Side-chain changes in a minibinder against a homing endonuclease

The surface this binder covers is part helix and part β-sheet, with loops at its margins. It offers aromatic and aliphatic side chains to pack against, charged and polar groups among them, and strand backbone that can take hydrogen bonds. It belongs to a LAGLIDADG homing endonuclease from Bacillales, and the sequence shown may be a single domain of that protein.

Target: MIENEEQTDIFNLAIKKLCKLNNISPRKPRFELIDNLVVINIKNHLKDGVDSDCFFLLNLVYQIIGPLGIKFRQQLMLFPNSRRVASIAVSFKKKDYDTLNRNLREGNIPI

Starting minibinder, 70 residues: HKLINFDMEVVESRYANDIWYWKWFVEEVESGEIFYKYVVFYFENGLYAGGDVYDSLTDEEIEAIMNMNA

Computed backbone of the complex, before any changes:
Amino acid sequence: MIENEEQTDIFNLAIKKLCKLNNISPRKPRFELIDNLVVINIKNHLKDGVDSDCFFLLNLVYQIIGPLGIKFRQQLMLFPNSRRVASIAVSFKKKDYDTLNRNLREGNIPI
Amino acid sequence: HKLINFDMEVVESRYANDIWYWKWFVEEVESGEIFYKYVVFYFENGLYAGGDVYDSLTDEEIEAIMNMNA
């Protein structure tokens, strides 16, 4: 399963491919499965704001999942004293993620 | 470092003139403390070109930002 995990996770691979095309590290968006949620965590590298690559990735995720009607939660991880953004996370149900990946595999969603 | 987890919800958004404006409602998960952040995404030729985050914006400032490319 380890070698094929990237092959079955089409959305993750597509996001990473788009990162490369836009000179963004493919490791900047991190995908985690926590309970029944897929969490896409995007680290911010600016202290005084949010870096442009973080905004690009956040917007890209929204442009894909929004039109599909996927209900999602958005979270900020902030440093305790300054409220500066350490990362931005988008999460949604694994069930919806599996449906998304199926639709991508079958060519039902343009990316 | 210990990071603090905040729920975030987009409570306002507007797209005009290659600019995406967002108002983020931000709530600390444990304490319930609430504040807003105002986020602007800039685009050039359909490509993402940057963004800004503000702790406050007036309606007049939002209009000025949203119309700066008009």

All structures and binding effects described here are computed predictions, and none is an experimental finding. The starting design has no reliably predicted position on the target. Each step mutates the incumbent, meaning the best design so far, and is compared with it. Mutations are carried forward only when they improve on the incumbent.

1. What does N5→P do in the binder's first strand? Predicted affinity rises, and this variant becomes the incumbent. The binder now has a defined position, with P5 resting against target M77. Proline offers a nonpolar ring and restricts the backbone, and either could help, but the asparagine version supplies no dependable contacts for comparison.

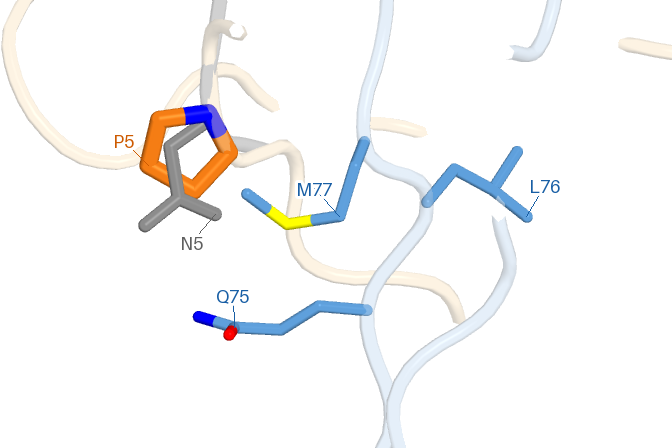
N5→P near target Q75, L76 and M77, with the old side chain gray, the new one orange and target residues blue. Each close-up shows one of several predicted models, with close polar atoms joined by dashes; some don't hold up in repeat predictions, and the text doesn't count them.

2. How does D7→S, further along that strand, fare? The modelled interaction gets weaker. Binder D7 forms a salt bridge with target R73 and a hydrogen bond to target Q75. With serine, the binder can no longer be placed reliably, plausibly because a short, neutral hydroxyl cannot replace the carboxylate.

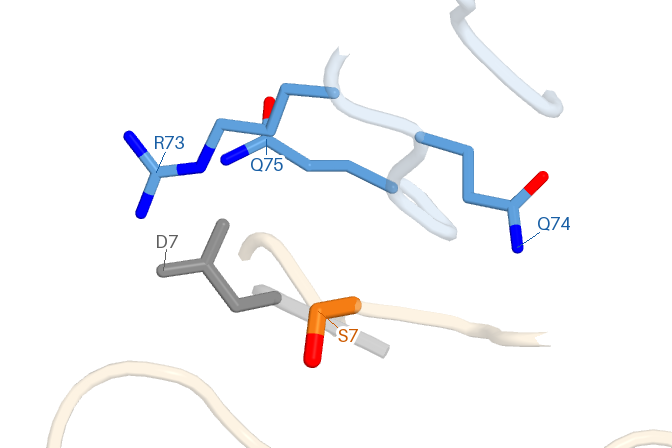
D7→S beside target R73, Q74 and Q75.

3. What happens when D7→Q and M8→T come together? Predicted affinity falls sharply, and the binding arrangement becomes uncertain. Glutamine removes the charge facing target R73. Threonine shortens a side chain that lies against target Q74 and L76, at a position whose backbone also hydrogen-bonds to Q74. This step cannot divide the loss between the mutations.

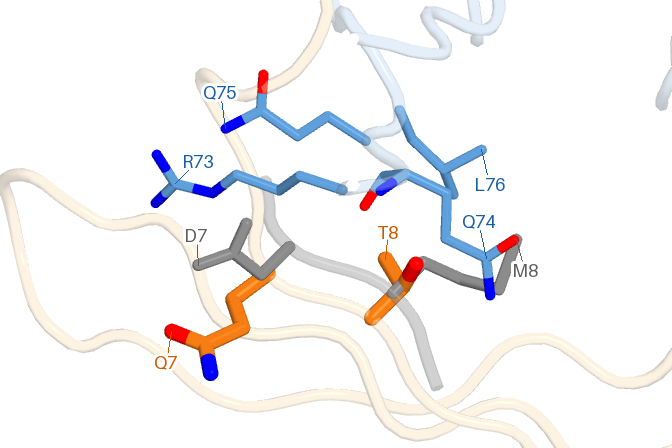
D7→Q and M8→T, laid onto the earlier design's pose, with target R73, Q74, Q75 and L76.

4. What about D7→M? The modelled interaction is much weaker, with no trustworthy placement of the binder. Methionine has more reach than serine, but it can neither pair with the charge of target R73 nor match aspartate's hydrogen bond to target Q75. Length alone appears to be no substitute.

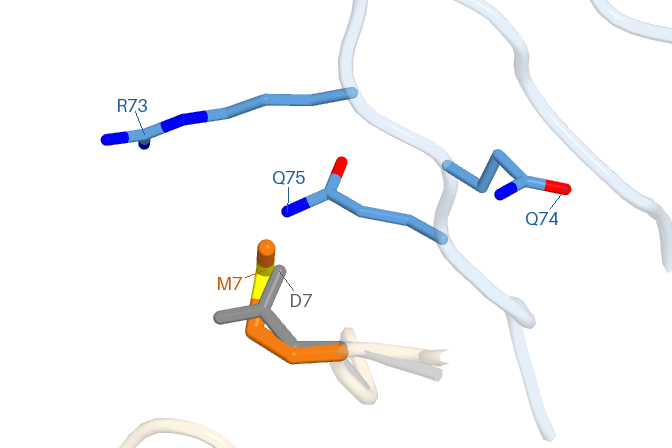
D7→M with target R73, Q74 and Q75.

5. Does M8→Y, an aromatic substitution in the first strand, change the picture? Predicted affinity stays about level, so M8 remains. Tyrosine keeps the backbone hydrogen bonds to target Q74 and the packing with Q74 and L76, while reaching Q75 and I88 and hydrogen-bonding to Y62. Binder K37 gains contact with target L76, and binder F35 loses target L78. The added contacts bring no net benefit.

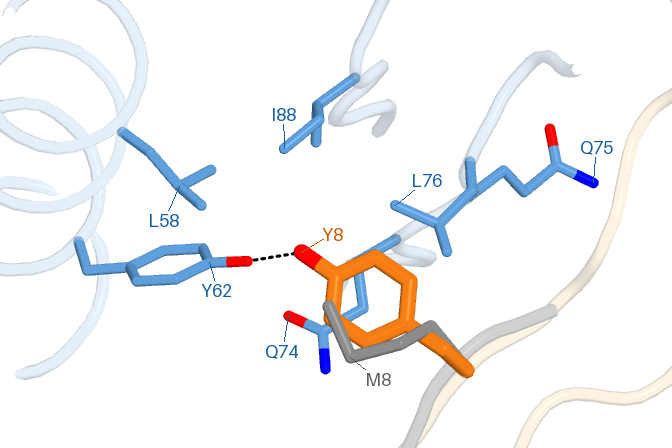
M8→Y among target L58, Y62, Q74, Q75, L76 and I88.

6. What follows from F6→A in the same strand? Predicted affinity rises greatly, and A6 joins P5 in the incumbent. Like phenylalanine, alanine makes a backbone hydrogen bond with target L76 and touches L78. The difference appears at binder I4, which now settles against target L78 and P80. Removing the bulky ring may let this stretch of strand sit more snugly.

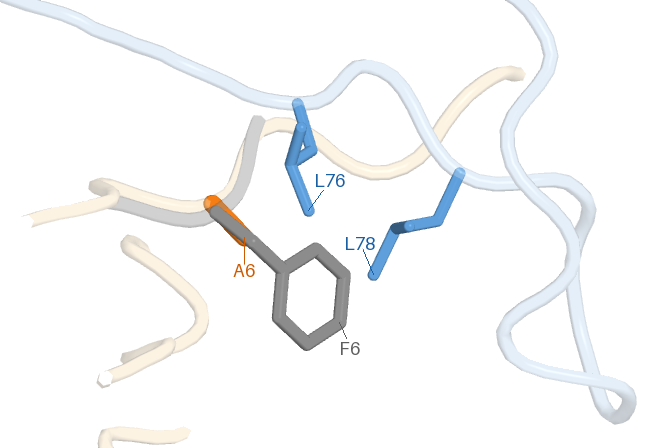
F6→A next to target L76 and L78.

7. How does the design respond to E33→G in its third strand? The modelled interaction weakens severely, and no dependable complex emerges. Binder E33 forms a salt bridge with R83 in a target loop. Glycine removes that charge and also tends to destabilize strands, so both pairing and fold may suffer.

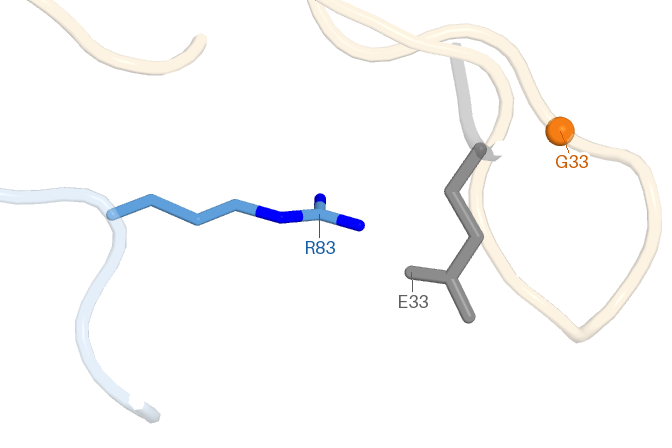
E33→G, laid onto the earlier design's pose, near target R83.

8. What is the effect of F35→I, also in the third strand? There is a large fall in predicted affinity. Binder F35 lies against target L78 and R83, whereas isoleucine finds no lasting contact. Binder L3 and W20 gain contacts, but W24 loses target L76, K37 its hydrogen bond to target R83's backbone, and V53 its contact with target G49. The ring seems to help hold the wider interface in place.

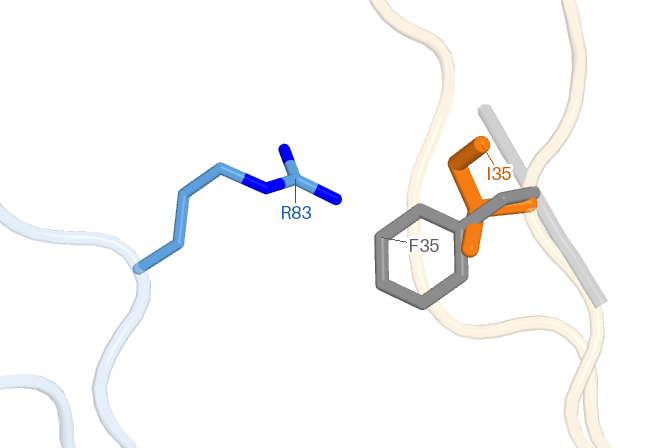
F35→I near target R83, with the old binder laid onto the new pose.

9. Does L3→M, in the binder's opening loop, matter? The modelled interaction is essentially unchanged, and L3 stays. Both side chains nestle against target M77, F79 and A86, and methionine also reaches L78. This nonpolar patch appears to accept either shape.

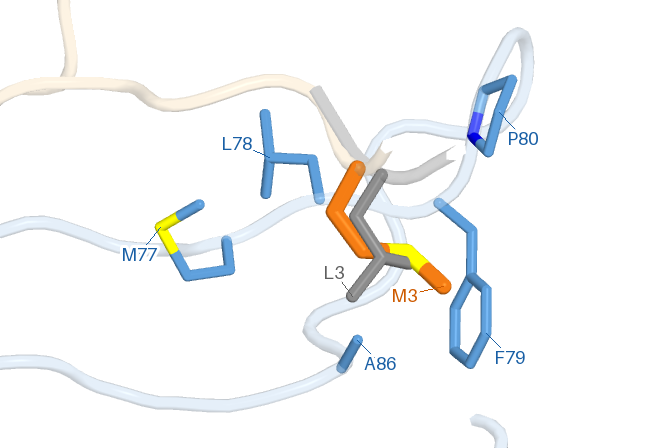
L3→M with target M77, L78, F79, P80 and A86.

10. What comes of E9→H in the first strand? Predicted affinity holds roughly steady, leaving the incumbent in place. Glutamate and histidine each only graze target Q74, which probably explains why the change of charge and shape counts for little.

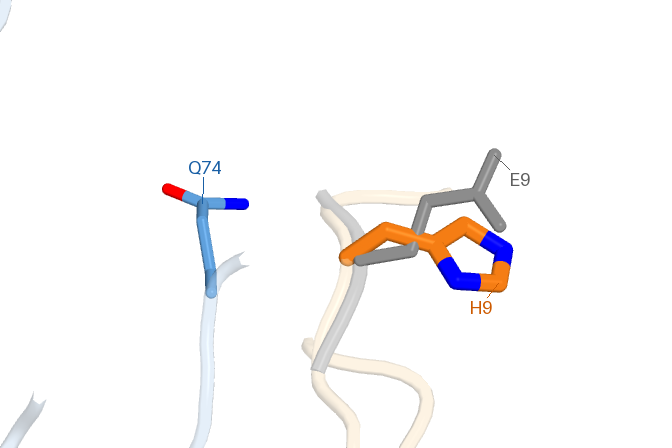
E9→H beside target Q74.

11. How does D7→Q perform on its own? Predicted affinity falls. The binder keeps a defined position, but glutamine merely brushes target R73, Q74 and Q75, without aspartate's salt bridge or hydrogen bond. Binder M8 also loses a backbone hydrogen bond to target Q74, while binder Y48 gains contact with target F55. Together with the serine and methionine results, this suggests that position 7 needs its carboxylate.

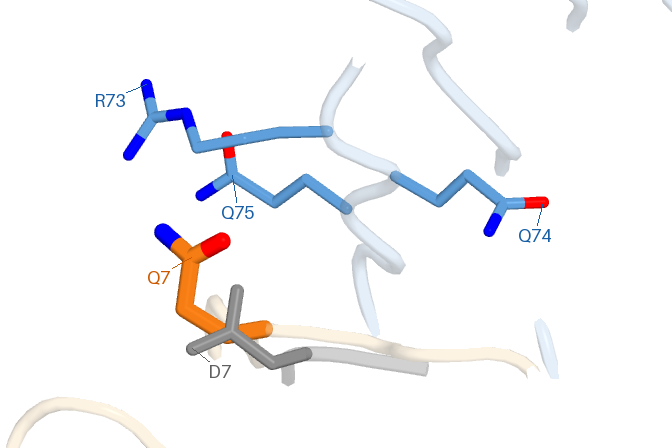
D7→Q facing target R73, Q74 and Q75.

12. What does Y48→L do in the fourth strand? It makes little difference to the modelled interaction and is not kept. Leucine touches target S52 just as tyrosine does, and binder W20 picks up target N59. The aromatic ring and hydroxyl seem dispensable in this incumbent.

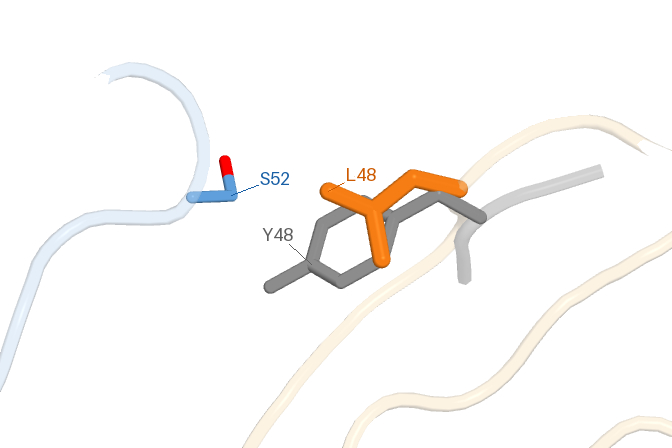
Y48→L next to target S52.

13. How do F35→Y and V39→F fare together in the third strand? The modelled interaction gets weaker. Binder Y35 keeps target R83 but loses L78, while binder F39 keeps target F55 and adds V50. Elsewhere, binder V53 loses target V50, and binder L3 and M8 gain target L78 and Q75, respectively. The larger side chains may displace existing packing, though neither mutation is tested alone.

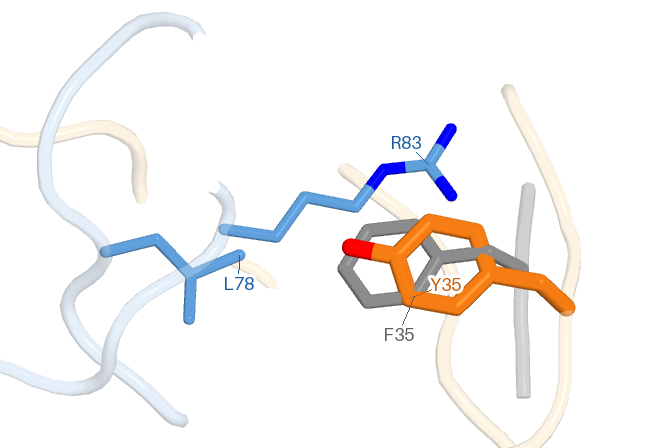
F35→Y with target L78 and R83.

14. What results from combining M8→D in the first strand with F41→S in the third? Predicted affinity drops steeply, and the binder's position is no longer clear. In the incumbent, M8 contacts target Q74 and L76, and F41 meets target F55. Both mutations put small polar groups where nonpolar packing occurs, so either or both could be responsible.

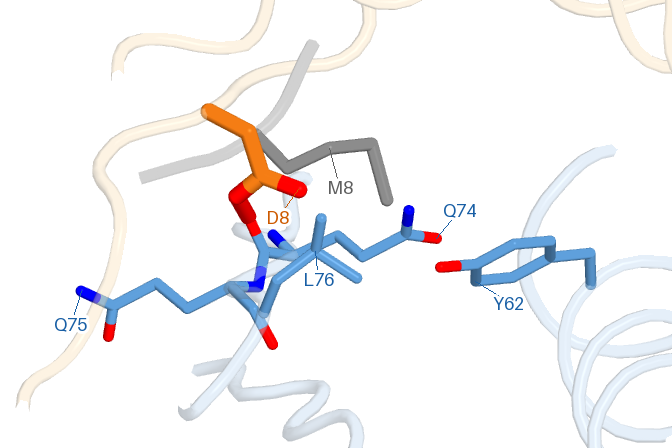
M8→D among target Y62, Q74, Q75 and L76.

15. What if Y48→R puts a positive charge on the fourth strand? Predicted affinity is about the same, so Y48 stays. In place of tyrosine's contact with target S52, arginine forms a salt bridge with D53, hydrogen-bonds to the backbone of N22 and leans on F56. The cost of desolvating and ordering a flexible, charged side chain may cancel these gains.

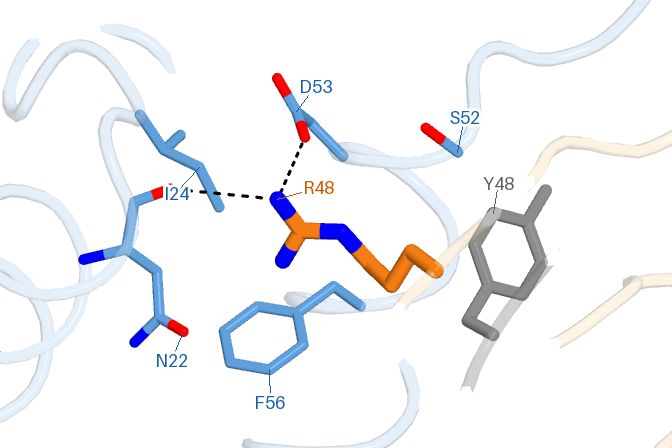
Y48→R with target N22, I24, S52, D53 and F56.

16. What do W20→L and W24→V do in the second strand? The modelled interaction becomes much stronger, and both enter the incumbent. Binder W20 has no persistent target contact, and L20 only skims target N59. Binder W24 touches target F55, L76 and I88, of which V24 keeps just F55. Binder M8 now extends its packing to target L58, Q75 and I88, suggesting that less bulk lets it seat more fully. The gain comes even though binder K37 loses its hydrogen bond to target R83, and binder Y48 and V53 lose packing with target S52 and G49, respectively. Neither mutation can be credited separately.

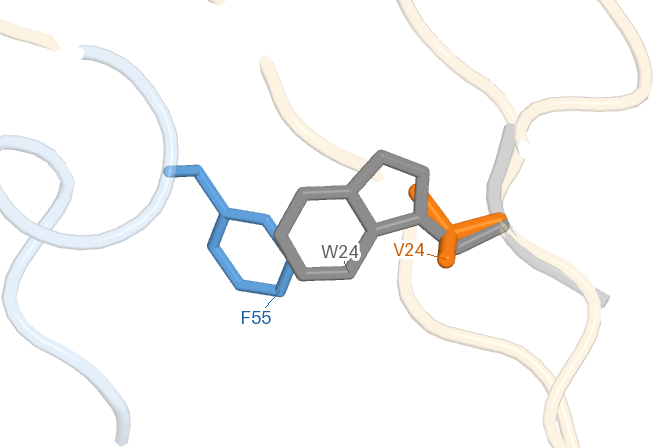
W24→V beside target F55, with the old binder laid onto the new pose.

17. How does E28→Q, in the same strand, compare? Predicted affinity hardly moves, and E28 is retained. Glutamate touches target L78 and forms a salt bridge with R83, whereas glutamine makes no consistent contact. Binder I4 also loses its packing with target L78. These losses do not explain the level result, although binder E33 may be partner enough for R83.

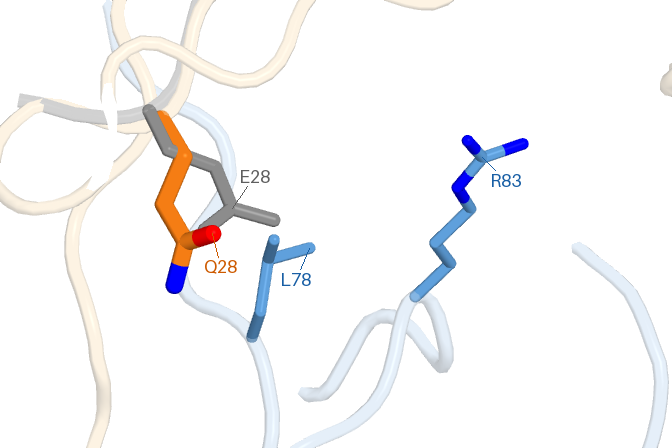
E28→Q near target L78 and R83.

18. What does M8→L bring to the first strand? The modelled interaction is about as strong as before, so M8 stays. Leucine preserves the backbone hydrogen bonds to target Q74 and the packing with L58, Q74, Q75 and L76. It misses target I88, while binder F35 gains target L76. A similarly sized nonpolar side chain appears to serve equally well.

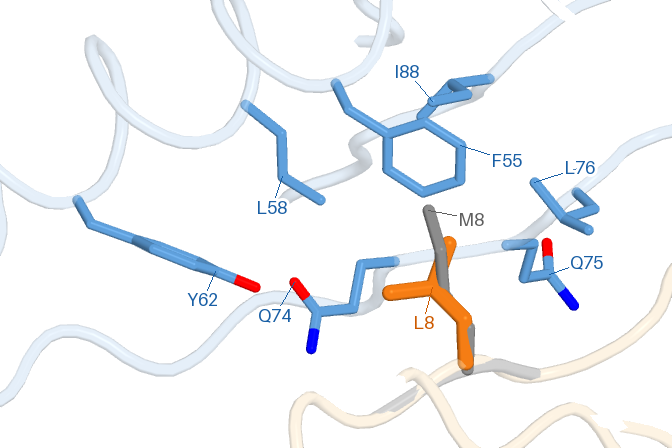
M8→L among target F55, L58, Y62, Q74, Q75, L76 and I88.

The best design overall is the incumbent from step 16, carrying N5→P, F6→A, W20→L and W24→V. Its predicted affinity is far above that of the start, and its interface is modelled with confidence.

Final design: HKLIPADMEVVESRYANDILYWKVFVEEVESGEIFYKYVVFYFENGLYAGGDVYDSLTDEEIEAIMNMNA

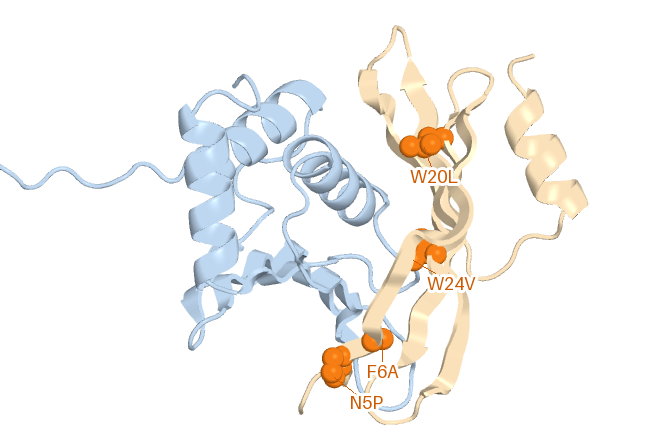
The whole final complex, with the target pale blue, the binder pale orange and side chains that differ from the start as orange spheres.

The predictions favor a binder whose first strand pairs with the target's sheet, through backbone hydrogen bonds from binder positions 4, 6 and 8 to target L78, L76 and Q74. Along that strand they favor proline at 5, a small side chain at 6, and aspartate at 7 facing target R73 and Q75. Position 8 suits a sizeable, largely nonpolar residue, with tyrosine and leucine each matching methionine where tried. Near target R83, they favor binder glutamate at 33 and phenylalanine at 35.

In the final model, binder V10, W22, V24, V39, F41, F43 and V53 cover the target's aromatic helical face at F55, F56 and Y62, though none is tested alone. Binder positions 3, 9, 28 and 48 tolerate the alternatives tried. The predictions argue against removing the acids at 7 and 33, replacing the ring at 35 with isoleucine, or making 8 and 41 small and polar together. They also argue against excess bulk, preferring alanine to phenylalanine at 6, and leucine with valine to the tryptophan pair at 20 and 24.